Client: The target is a DUF2493 domain-containing protein from Lentisphaerota.

Target sequence: MKLGITGSRSITQFDFMPYFMMKDKDFRAFCRKHGLGRRKITKVISGGARGIDSIAFQTAASVGIRNQQFLPDRKIFPGKLVLKAFQERNMQIVDHCDILLAIWDGKSHGTKNTLAYARKVNKPAFLIRITRYNSLM

Starting nanobody, numbered sequentially like the target: QVQLQESGGGLVQAGGSLRLSCAASGNTSGISIMGWYRQAPGKEREFVAGIASTVTDYADSVKGRFTISRDNAKNTVYLQMNSLKPEDTAVYYCAAFSWLTNPVYWGQGTQVTVSS

Computed backbone of the complex, before any changes:
């Protein structure tokens, strides 16, 4: 299955391995509830932001899971067009995944808005809320 | 992959009009931006016009004379070029950005020649 990633730029440490390897019991139960319990993760889809996006990309690369990352070439197109493409990025991640994994600090608007969009389009979204004192290594 | 096919170039007298077309085919679902660049002999390639969703942008040298539009059903963008000047003579390249598949895709280019 294709796993979409969204998360706060402020989170600099997170262990994706339990989720990418389908070993986290709560995430497995969530996937099973949505008919994805027998599916392996074959692709990770994330944005190009720092924080959660970077950690997810690096972790997927380290274990040989295919990954896609939104990395606009700002030298080619004017900033006005690039900004519009960035504003639509999160919807495209949700639209192209089977399940969304969200790692949220409880404050970032980008992650909140992506979760709201996932609900609107009935995309399964698994939320992990991280406080500034609760880093999962 | 995305393939871009350009058409509509040619020779036109100053003050005339041309309409360029660029049809995208292949894995087009991730295309976020489409646009036009041009390159005159001995000059650097320059941005002409672009469209992302409903947002458009133009080089100052073509504002008011050129109009970009998109037909989403045909995955095609158009460049309507009016009031053409000899300075508009160049090879015009279609470009598309797709975040899902890979970096910017380019067409082969179409020659536009504006005679005085």
């Amino acid at each position: 299955m294709k796993l979409g990633i969204t998360g706060s730029r402020s989170i600099t440490q997170f262990d994706f391995m339990p989720y990418f390897m389908m070993k986290d019991k709560d995430f497995r139960a969530f996937c099973r509830k949505h008919g994805l319990g027998r599916r392996k993760i074959t692709k990770v889809i994330s944005g190009g932001a720092r924080g959660i996006d970077s950690i997810a990309f690096q972790t997927a690369a380290s274990v040989g899971i295919r990954n896609q990352q939104f990395l606009p070439d700002r030298k080619i197109f004017p900033g006005k067009l690039v900004l519009k493409a960035f504003q639509e990025r999160n919807m495209q991640i949700v639209d192209h995944c089977d399940i969304l994994l969200a790692i949220w600090d409880g404050k970032s608007h980008g992650t909140k808005n992506t979760l709201a969009y996932a609900r609107k389009v009935n995309k399964p979204a698994f939320l992990i809320r991280i406080t500034r004192y609760n880093s999962l290594m | 992959q995305v393939q871009l096919q350009e058409s509509g170039g040619g020779l036109v007298q100053a003050g005339g009009s041309l309409r360029l077309s660029c049809a995208a085919s292949g894995n087009t679902s991730g295309i976020s931006i489409m646009g036009w660049y041009r390159q005159a002999p001995g000059k650097e390639r320059e941005f002409v016009a672009g469209i992302a969703s409903t947002v458009t942008d133009y080089a100052d040298s073509v504002k008011g004379r050129f109009t970009i539009s998109r037909d989403n059903a045909k995955n095609t963008v158009y460049l309507q070029m009016n009031s053409l000047k000899p300075e508009d003579t160049a090879v015009y390249y279609c470009a598309a950005f797709s975040w899902l598949t890979n970096p910017v895709y380019w067409g082969q280019g179409t020659q536009v020649t504006v005679s005085s």

Consultant: Every structure and binding outcome here is a prediction from modelling, not a measurement.

Client: The first round is A95T, in the binder's CDR3, where alanine rests against the target's F77. Is predicted binding weaker or stronger?

Consultant: Neither. Threonine keeps the contact with F77, so there seems to be room for it but little to gain. The starting design remains the parent, the best so far, on which each round builds.

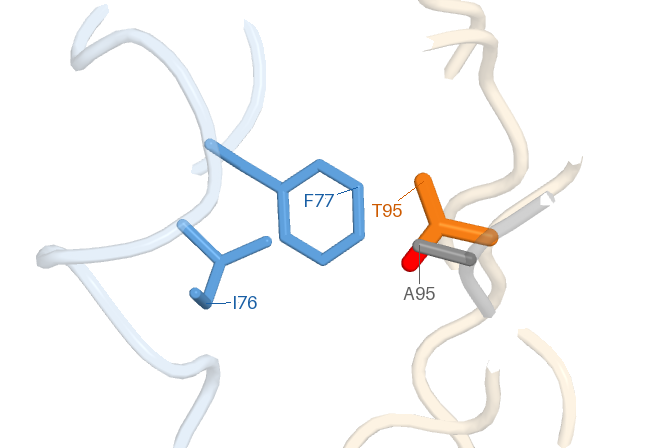
The A95T swap near target I76 and F77, with the old side chain gray, the new one orange and target residues blue. Only one of the repeated predictions is pictured each time, with dashes for its possible hydrogen bonds; the discussion ignores those that don't recur across predictions.

Client: Next come S32Y in CDR1 and G50N in CDR2. The serine grazes target F70, A85 and Q92, and the glycine grazes L81. Is the pair a predicted improvement or a regression?

Consultant: A regression, with no reliable pose to inspect. Both swaps enlarge small residues near the target, so crowding is plausible, though either could be responsible.

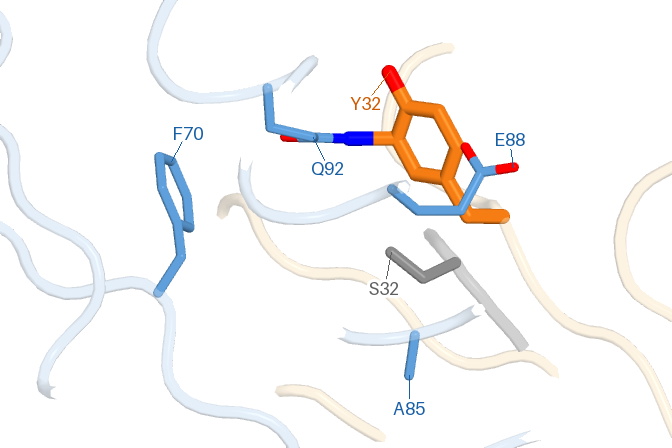
S32Y with target F70, A85, E88 and Q92.

Client: The binder's D57, in CDR2, lies against target P78, K80 and L81. How is D57Y expected to bind compared with the parent?

Consultant: More weakly, and its placement is uncertain. Tyrosine adds a bulky ring and removes a negative charge that may suit the target's K80.

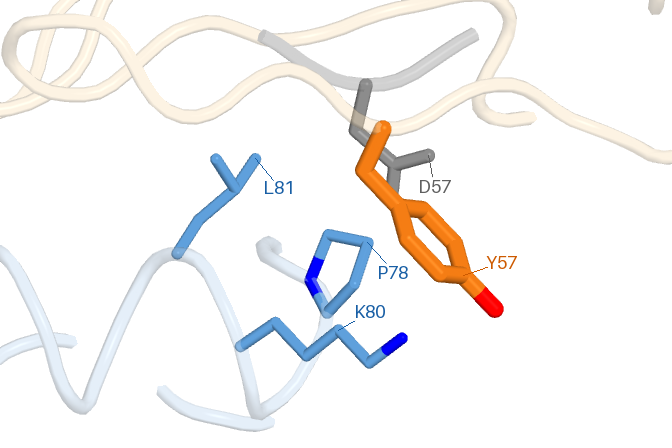
D57Y with target P78, K80 and L81.

Client: Now F97T and W99R, both in CDR3. F97 touches target F70, L71, P72 and F77. W99 touches I45, F70, Q92 and I93, and hydrogen-bonds to Q92. Would this variant be predicted to bind better or worse?

Consultant: Better, and it becomes the parent. The binder shifts on the target. T97 hydrogen-bonds to target D73 and contacts I76 and F77. R99 forms a salt bridge with E88, hydrogen-bonds to Q92, lies against F70 and R89, and pairs its backbone with that of L71.

Elsewhere, the binder's S32 gains a hydrogen bond to D73, while its L100 gives up a backbone bond to Q68 and settles against F70. Polar side chains appear to satisfy acidic target residues that the aromatic rings left unused, but neither swap can take the credit alone.

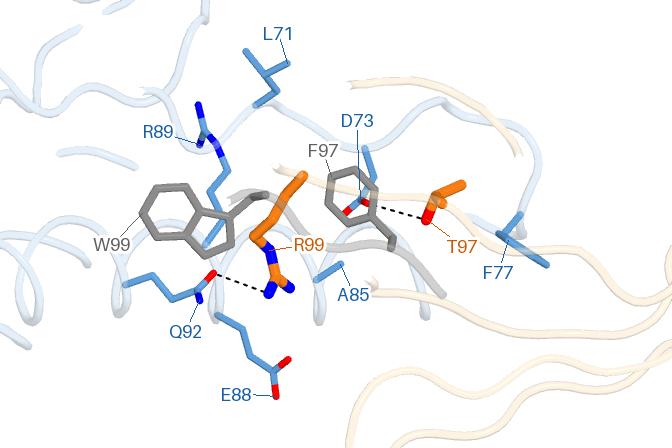
F97T and W99R with target L71, D73, F77, E88, R89 and Q92.

Client: What about S98T with N102G, also in CDR3? S98 only brushes target D73, and N102 brushes L71 and R74. Weaker or stronger in the model?

Consultant: Much weaker, with no dependable pose. Such light contacts don't explain the loss, though a change in the loop's shape might.

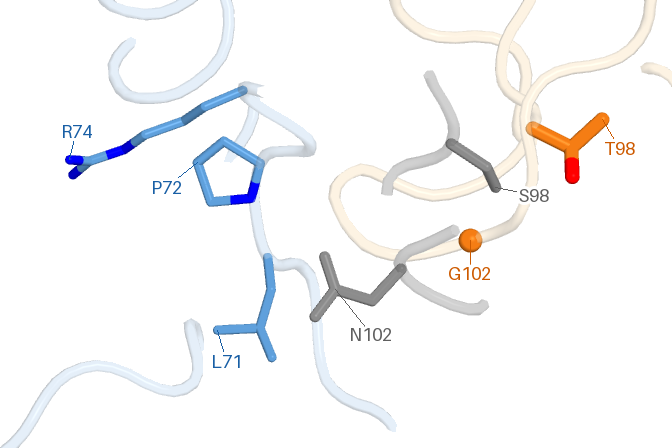
S98T and N102G with target L71, P72 and R74.

Client: Take R99K with L100W. The binder's R99 holds target E88, Q92 and the L71 backbone, and its L100 leans on F70. Does the prediction show an improvement or a regression?

Consultant: A large regression, without a trustworthy pose. Lysine keeps the charge but lacks arginine's broad, flat hydrogen-bonding group, and tryptophan may be too big beside F70. The two effects can't be separated.

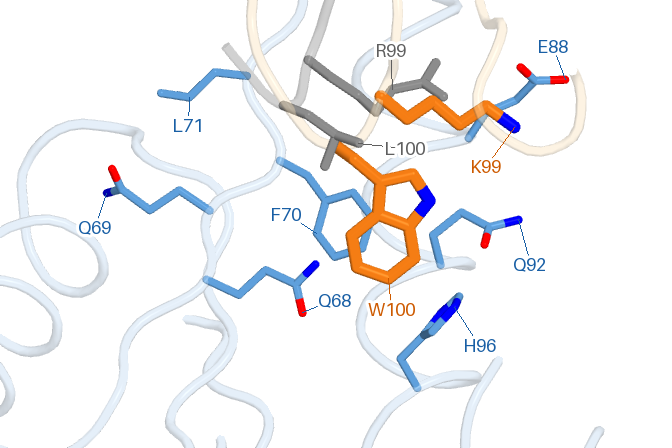
R99K and L100W with target F70, L71, E88, Q92 and H96.

Client: R99D with L100Y replaces the same salt-bridging arginine and the same leucine. How does modelled binding compare with the parent's?

Consultant: It is far weaker, and no clear complex emerges. Aspartate would bring a negative charge toward the target's E88, while tyrosine may fit poorly where leucine sat.

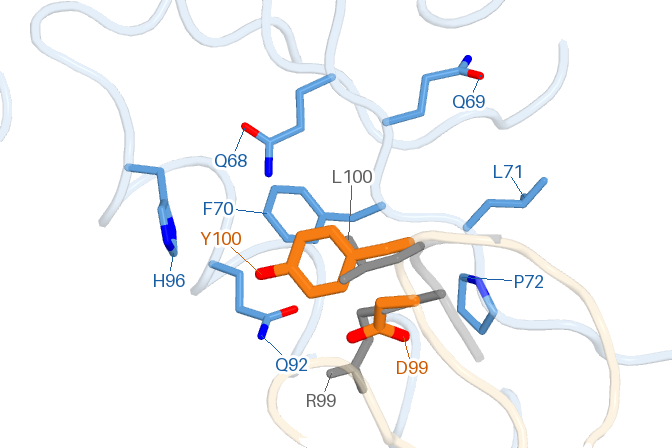
R99D and L100Y with target F70, L71, P72, Q92 and H96.

Client: Then S32R with R99F. The binder's S32 hydrogen-bonds to target D73, and its R99 pairs with E88 and Q92. Better or worse by prediction?

Consultant: Much worse, and the pose is unresolved. Phenylalanine can make neither of those side-chain bonds. An arginine near D73 sounds attractive, but it may be too long for the serine's place.

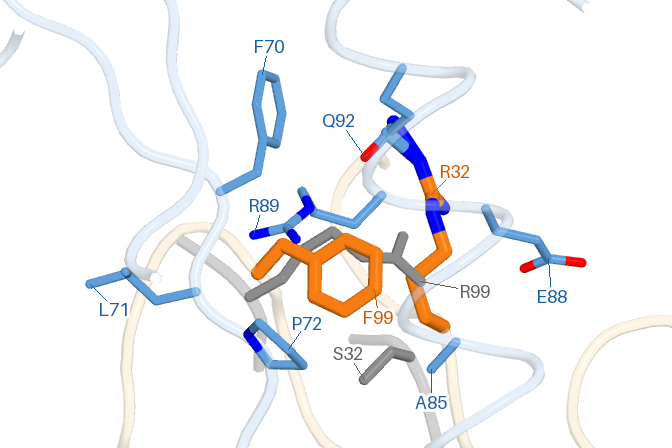
S32R and R99F with target F70, L71, A85, E88, R89 and Q92.

Client: This round combines S53G, T97Y and R99W. S53, in CDR2, touches target K84 and hydrogen-bonds to E88. T97 bonds to D73, and R99 to E88 and Q92. Is binding computed to be weaker or stronger?

Consultant: Weaker. G53 hardly reaches K84 or E88. Y97 bonds to the L71 backbone and lies against P72 and F77, and W99 rests on F70 and Q92. The bonds to D73 and E88 are gone, including the one from the binder's S32. The restored aromatic packing apparently does not make up for them.

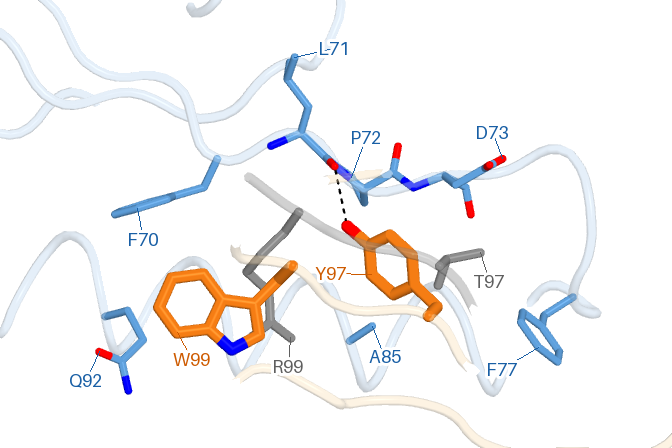
T97Y and R99W with target F70, L71, P72, D73, F77 and Q92.

Client: In CDR2, consider G50D with D57S. G50 skims target L81, and D57 meets P78, K80 and L81. A predicted improvement or a regression?

Consultant: A severe regression, with no credible pose. Aspartate at 50 could force a charge against the hydrophobic L81, while serine at 57 removes one from beside K80. Either might be the cause.

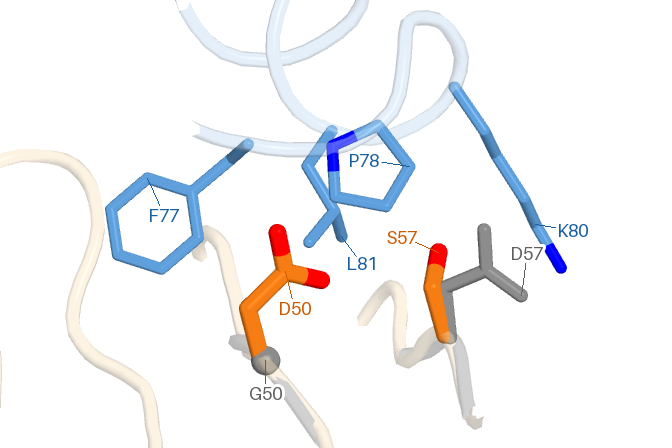
G50D and D57S, laid onto the parent's pose, with target F77, P78, K80 and L81.

Client: And N102G alone, replacing the asparagine that brushes target L71 and R74? How is that expected to bind relative to the parent?

Consultant: Far more weakly, with the binder's position left in doubt. In this parent, then, the swap does harm even without S98T. The contacts offer little explanation, but glycine may loosen CDR3 in this setting.

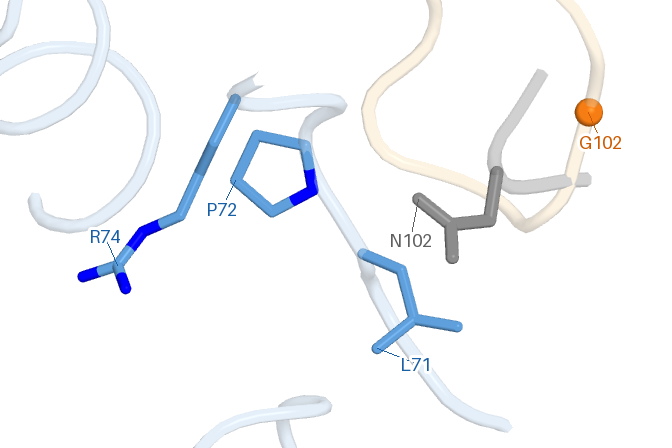
N102G with target L71, P72 and R74.

Client: L100A trims the binder leucine that lies on target F70. Would it bind better or worse in the model?

Consultant: Much worse, and no firm pose is found. Alanine is probably too short to cover the ring. The tryptophan and tyrosine variants also lost, although alongside swaps at 99, so a medium-sized hydrophobic side chain looks safest here.

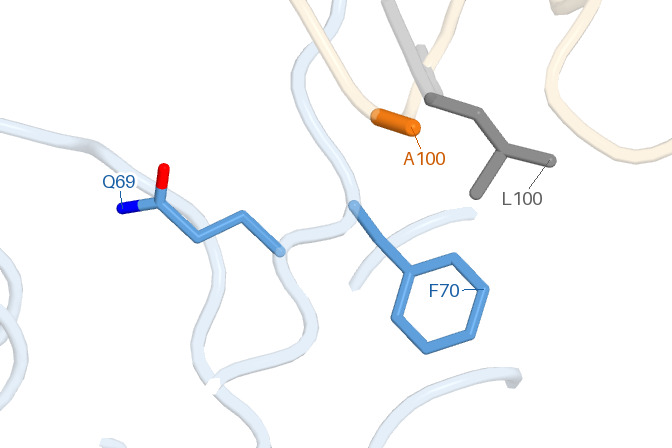
L100A with target Q69 and F70.

Client: A52L is in CDR2, where alanine touches L81 and K84 on the target's helix. Is predicted binding weaker or stronger?

Consultant: Stronger, and this is the new parent. L52 stretches along the helix to K84, A85 and E88. The binder's V55 gains contact with L81 and its R99 packs against E88, while its S53 loses both K84 and the bond to E88. Leucine probably covers the small A85 and the carbon stems of the neighbouring charged residues well enough to outweigh that loss.

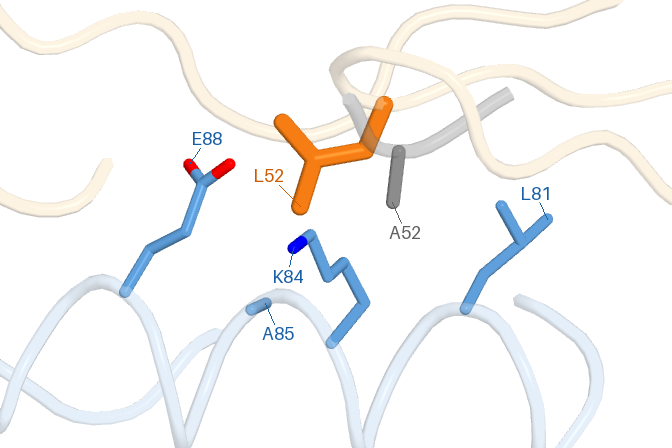
A52L with target L81, K84, A85 and E88.

Client: Now D57E, N102G and P103A together. D57 meets target P78, K80 and L81. In CDR3, N102 now makes a backbone hydrogen bond to R74, which P103 only grazes. Improvement or regression, as predicted?

Consultant: An improvement, so all three swaps pass into the parent. E57 keeps the same neighbours, G102 and A103 only brush the target, and the bond to R74 goes, as does the backbone bond from the binder's T56 to K80.

These contacts don't account for the gain. Glutamate's longer reach may suit K80, or replacing the rigid proline may let the loop accommodate glycine. N102G hurt the previous parent, so its effect seems to depend on the surrounding sequence.

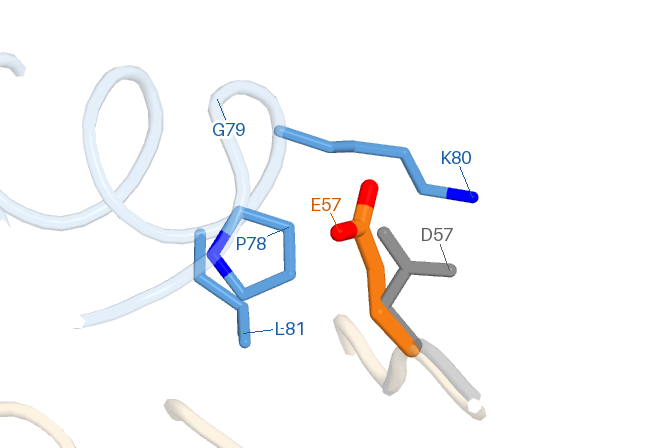
D57E with target P78, G79, K80 and L81.

Client: Next are I33F in CDR1 and V55N in CDR2. I33 sits against target F77, L81 and A85, and V55 against K80, L81 and K84. How does computed binding compare with the parent's?

Consultant: It is much weaker, with no convincing pose. Phenylalanine may overfill the space by F77, and asparagine puts a polar group on L81. Either could spoil this hydrophobic patch.

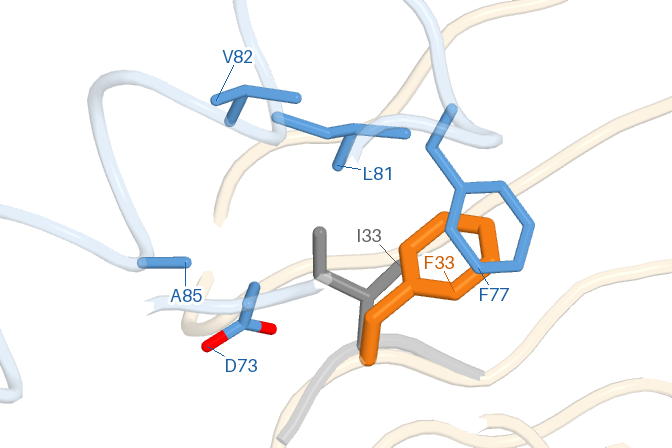
I33F, laid onto the parent's pose, with target D73, F77, L81, V82 and A85.

Client: What of V55Y with R99T? V55 has those same contacts along the helix, and R99 now forms salt bridges with both target D73 and E88, besides bonding to Q92. Would the prediction be better or worse?

Consultant: Far worse. Y55 still touches K80, L81 and K84, though the binder's E57 loses P78. T99 keeps the backbone bond to L71 and touches F70, but the salt bridges and the bond to Q92 vanish. Losing arginine is the likelier cause, although tyrosine may contribute.

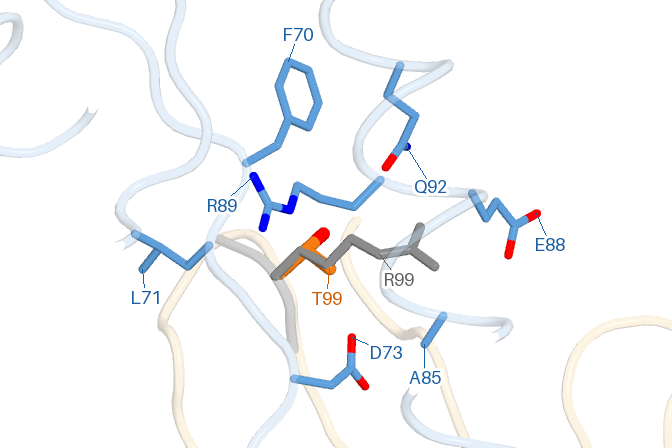
R99T with target F70, L71, D73, E88, R89 and Q92.

Client: Consider S32Y with T101D and V104A. S32 bonds to target D73. In CDR3, T101 skims L71, and V104 rests on R74 and I76. Weaker or stronger in the model?

Consultant: Much weaker, and the pose is unreliable. Tyrosine may disrupt the bond to D73, alanine would cover less of I76, and aspartate adds a charge near L71. No single swap can be blamed.

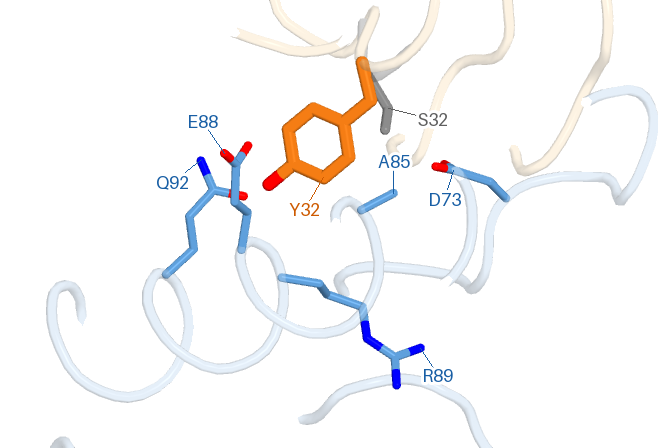
S32Y with target D73, A85, E88, R89 and Q92.

Client: S32E changes only that binder serine, the partner of target D73. Is it a predicted improvement or a regression?

Consultant: A large regression. E32 touches A85 but sits close to the like-charged D73. The binder's T97 loses its packing on D73, and its R99 loses packing on E88 and R89. Repulsion probably unsettles this polar cluster. Size may matter too, since every variant with a larger residue at 32 has lost.

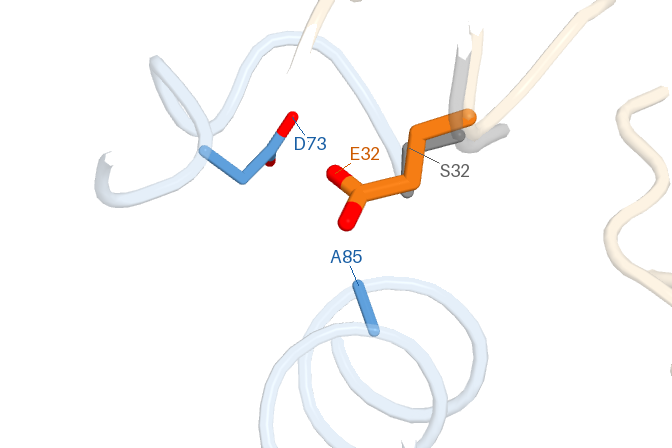
S32E with target D73 and A85.

Client: Which design comes out best overall?

Consultant: The one carrying A52L, D57E, F97T, W99R, N102G and P103A. It is predicted to bind far better than the starting nanobody, with moderate confidence in the modelled interface.

Final sequence: QVQLQESGGGLVQAGGSLRLSCAASGNTSGISIMGWYRQAPGKEREFVAGILSTVTEYADSVKGRFTISRDNAKNTVYLQMNSLKPEDTAVYYCAATSRLTGAVYWGQGTQVTVSS

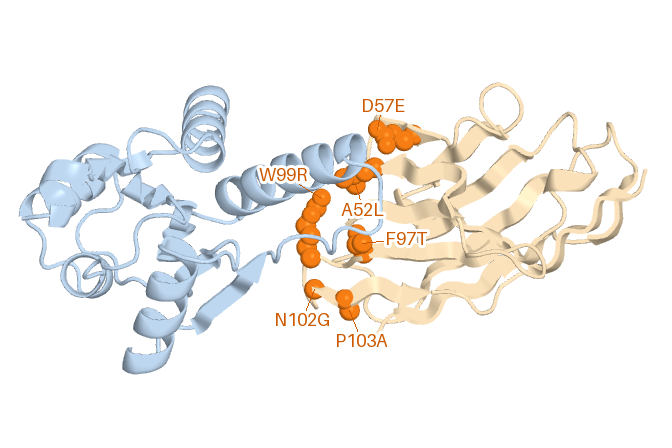
The whole final complex, with the target pale blue, the binder pale orange and the side chains that differ from the start as orange spheres.

Client: So what does this target want from a binder?

Consultant: The predictions favor a polar cluster beside a hydrophobic patch. In the cluster, the binder's small hydroxyl residues, S32 and T97, hydrogen-bond to target D73. Its R99 bridges D73 and E88, bonds to Q92 and pairs with the L71 backbone. Every variant that gave up this arginine did worse, though each carried other swaps.

Along the target's helix, the predictions favor medium-sized aliphatic side chains: binder I33 against F77 and L81, L52 over K84 and A85, and V55 by L81, with an acidic residue at 57 near K80. The binder's framework residues Y37, F47 and W106, together with V104, cover the loop from I76 to P78. Leucine is worth keeping at 100, where trimming it was costly.

The predictions argue against bulk or negative charge at 32 and tyrosine at 57. Less certainly, they disfavor aromatic rings at 33 and 97 and larger polar residues in place of G50. Glycine at 102 is supported only in the company of A52L, D57E and P103A.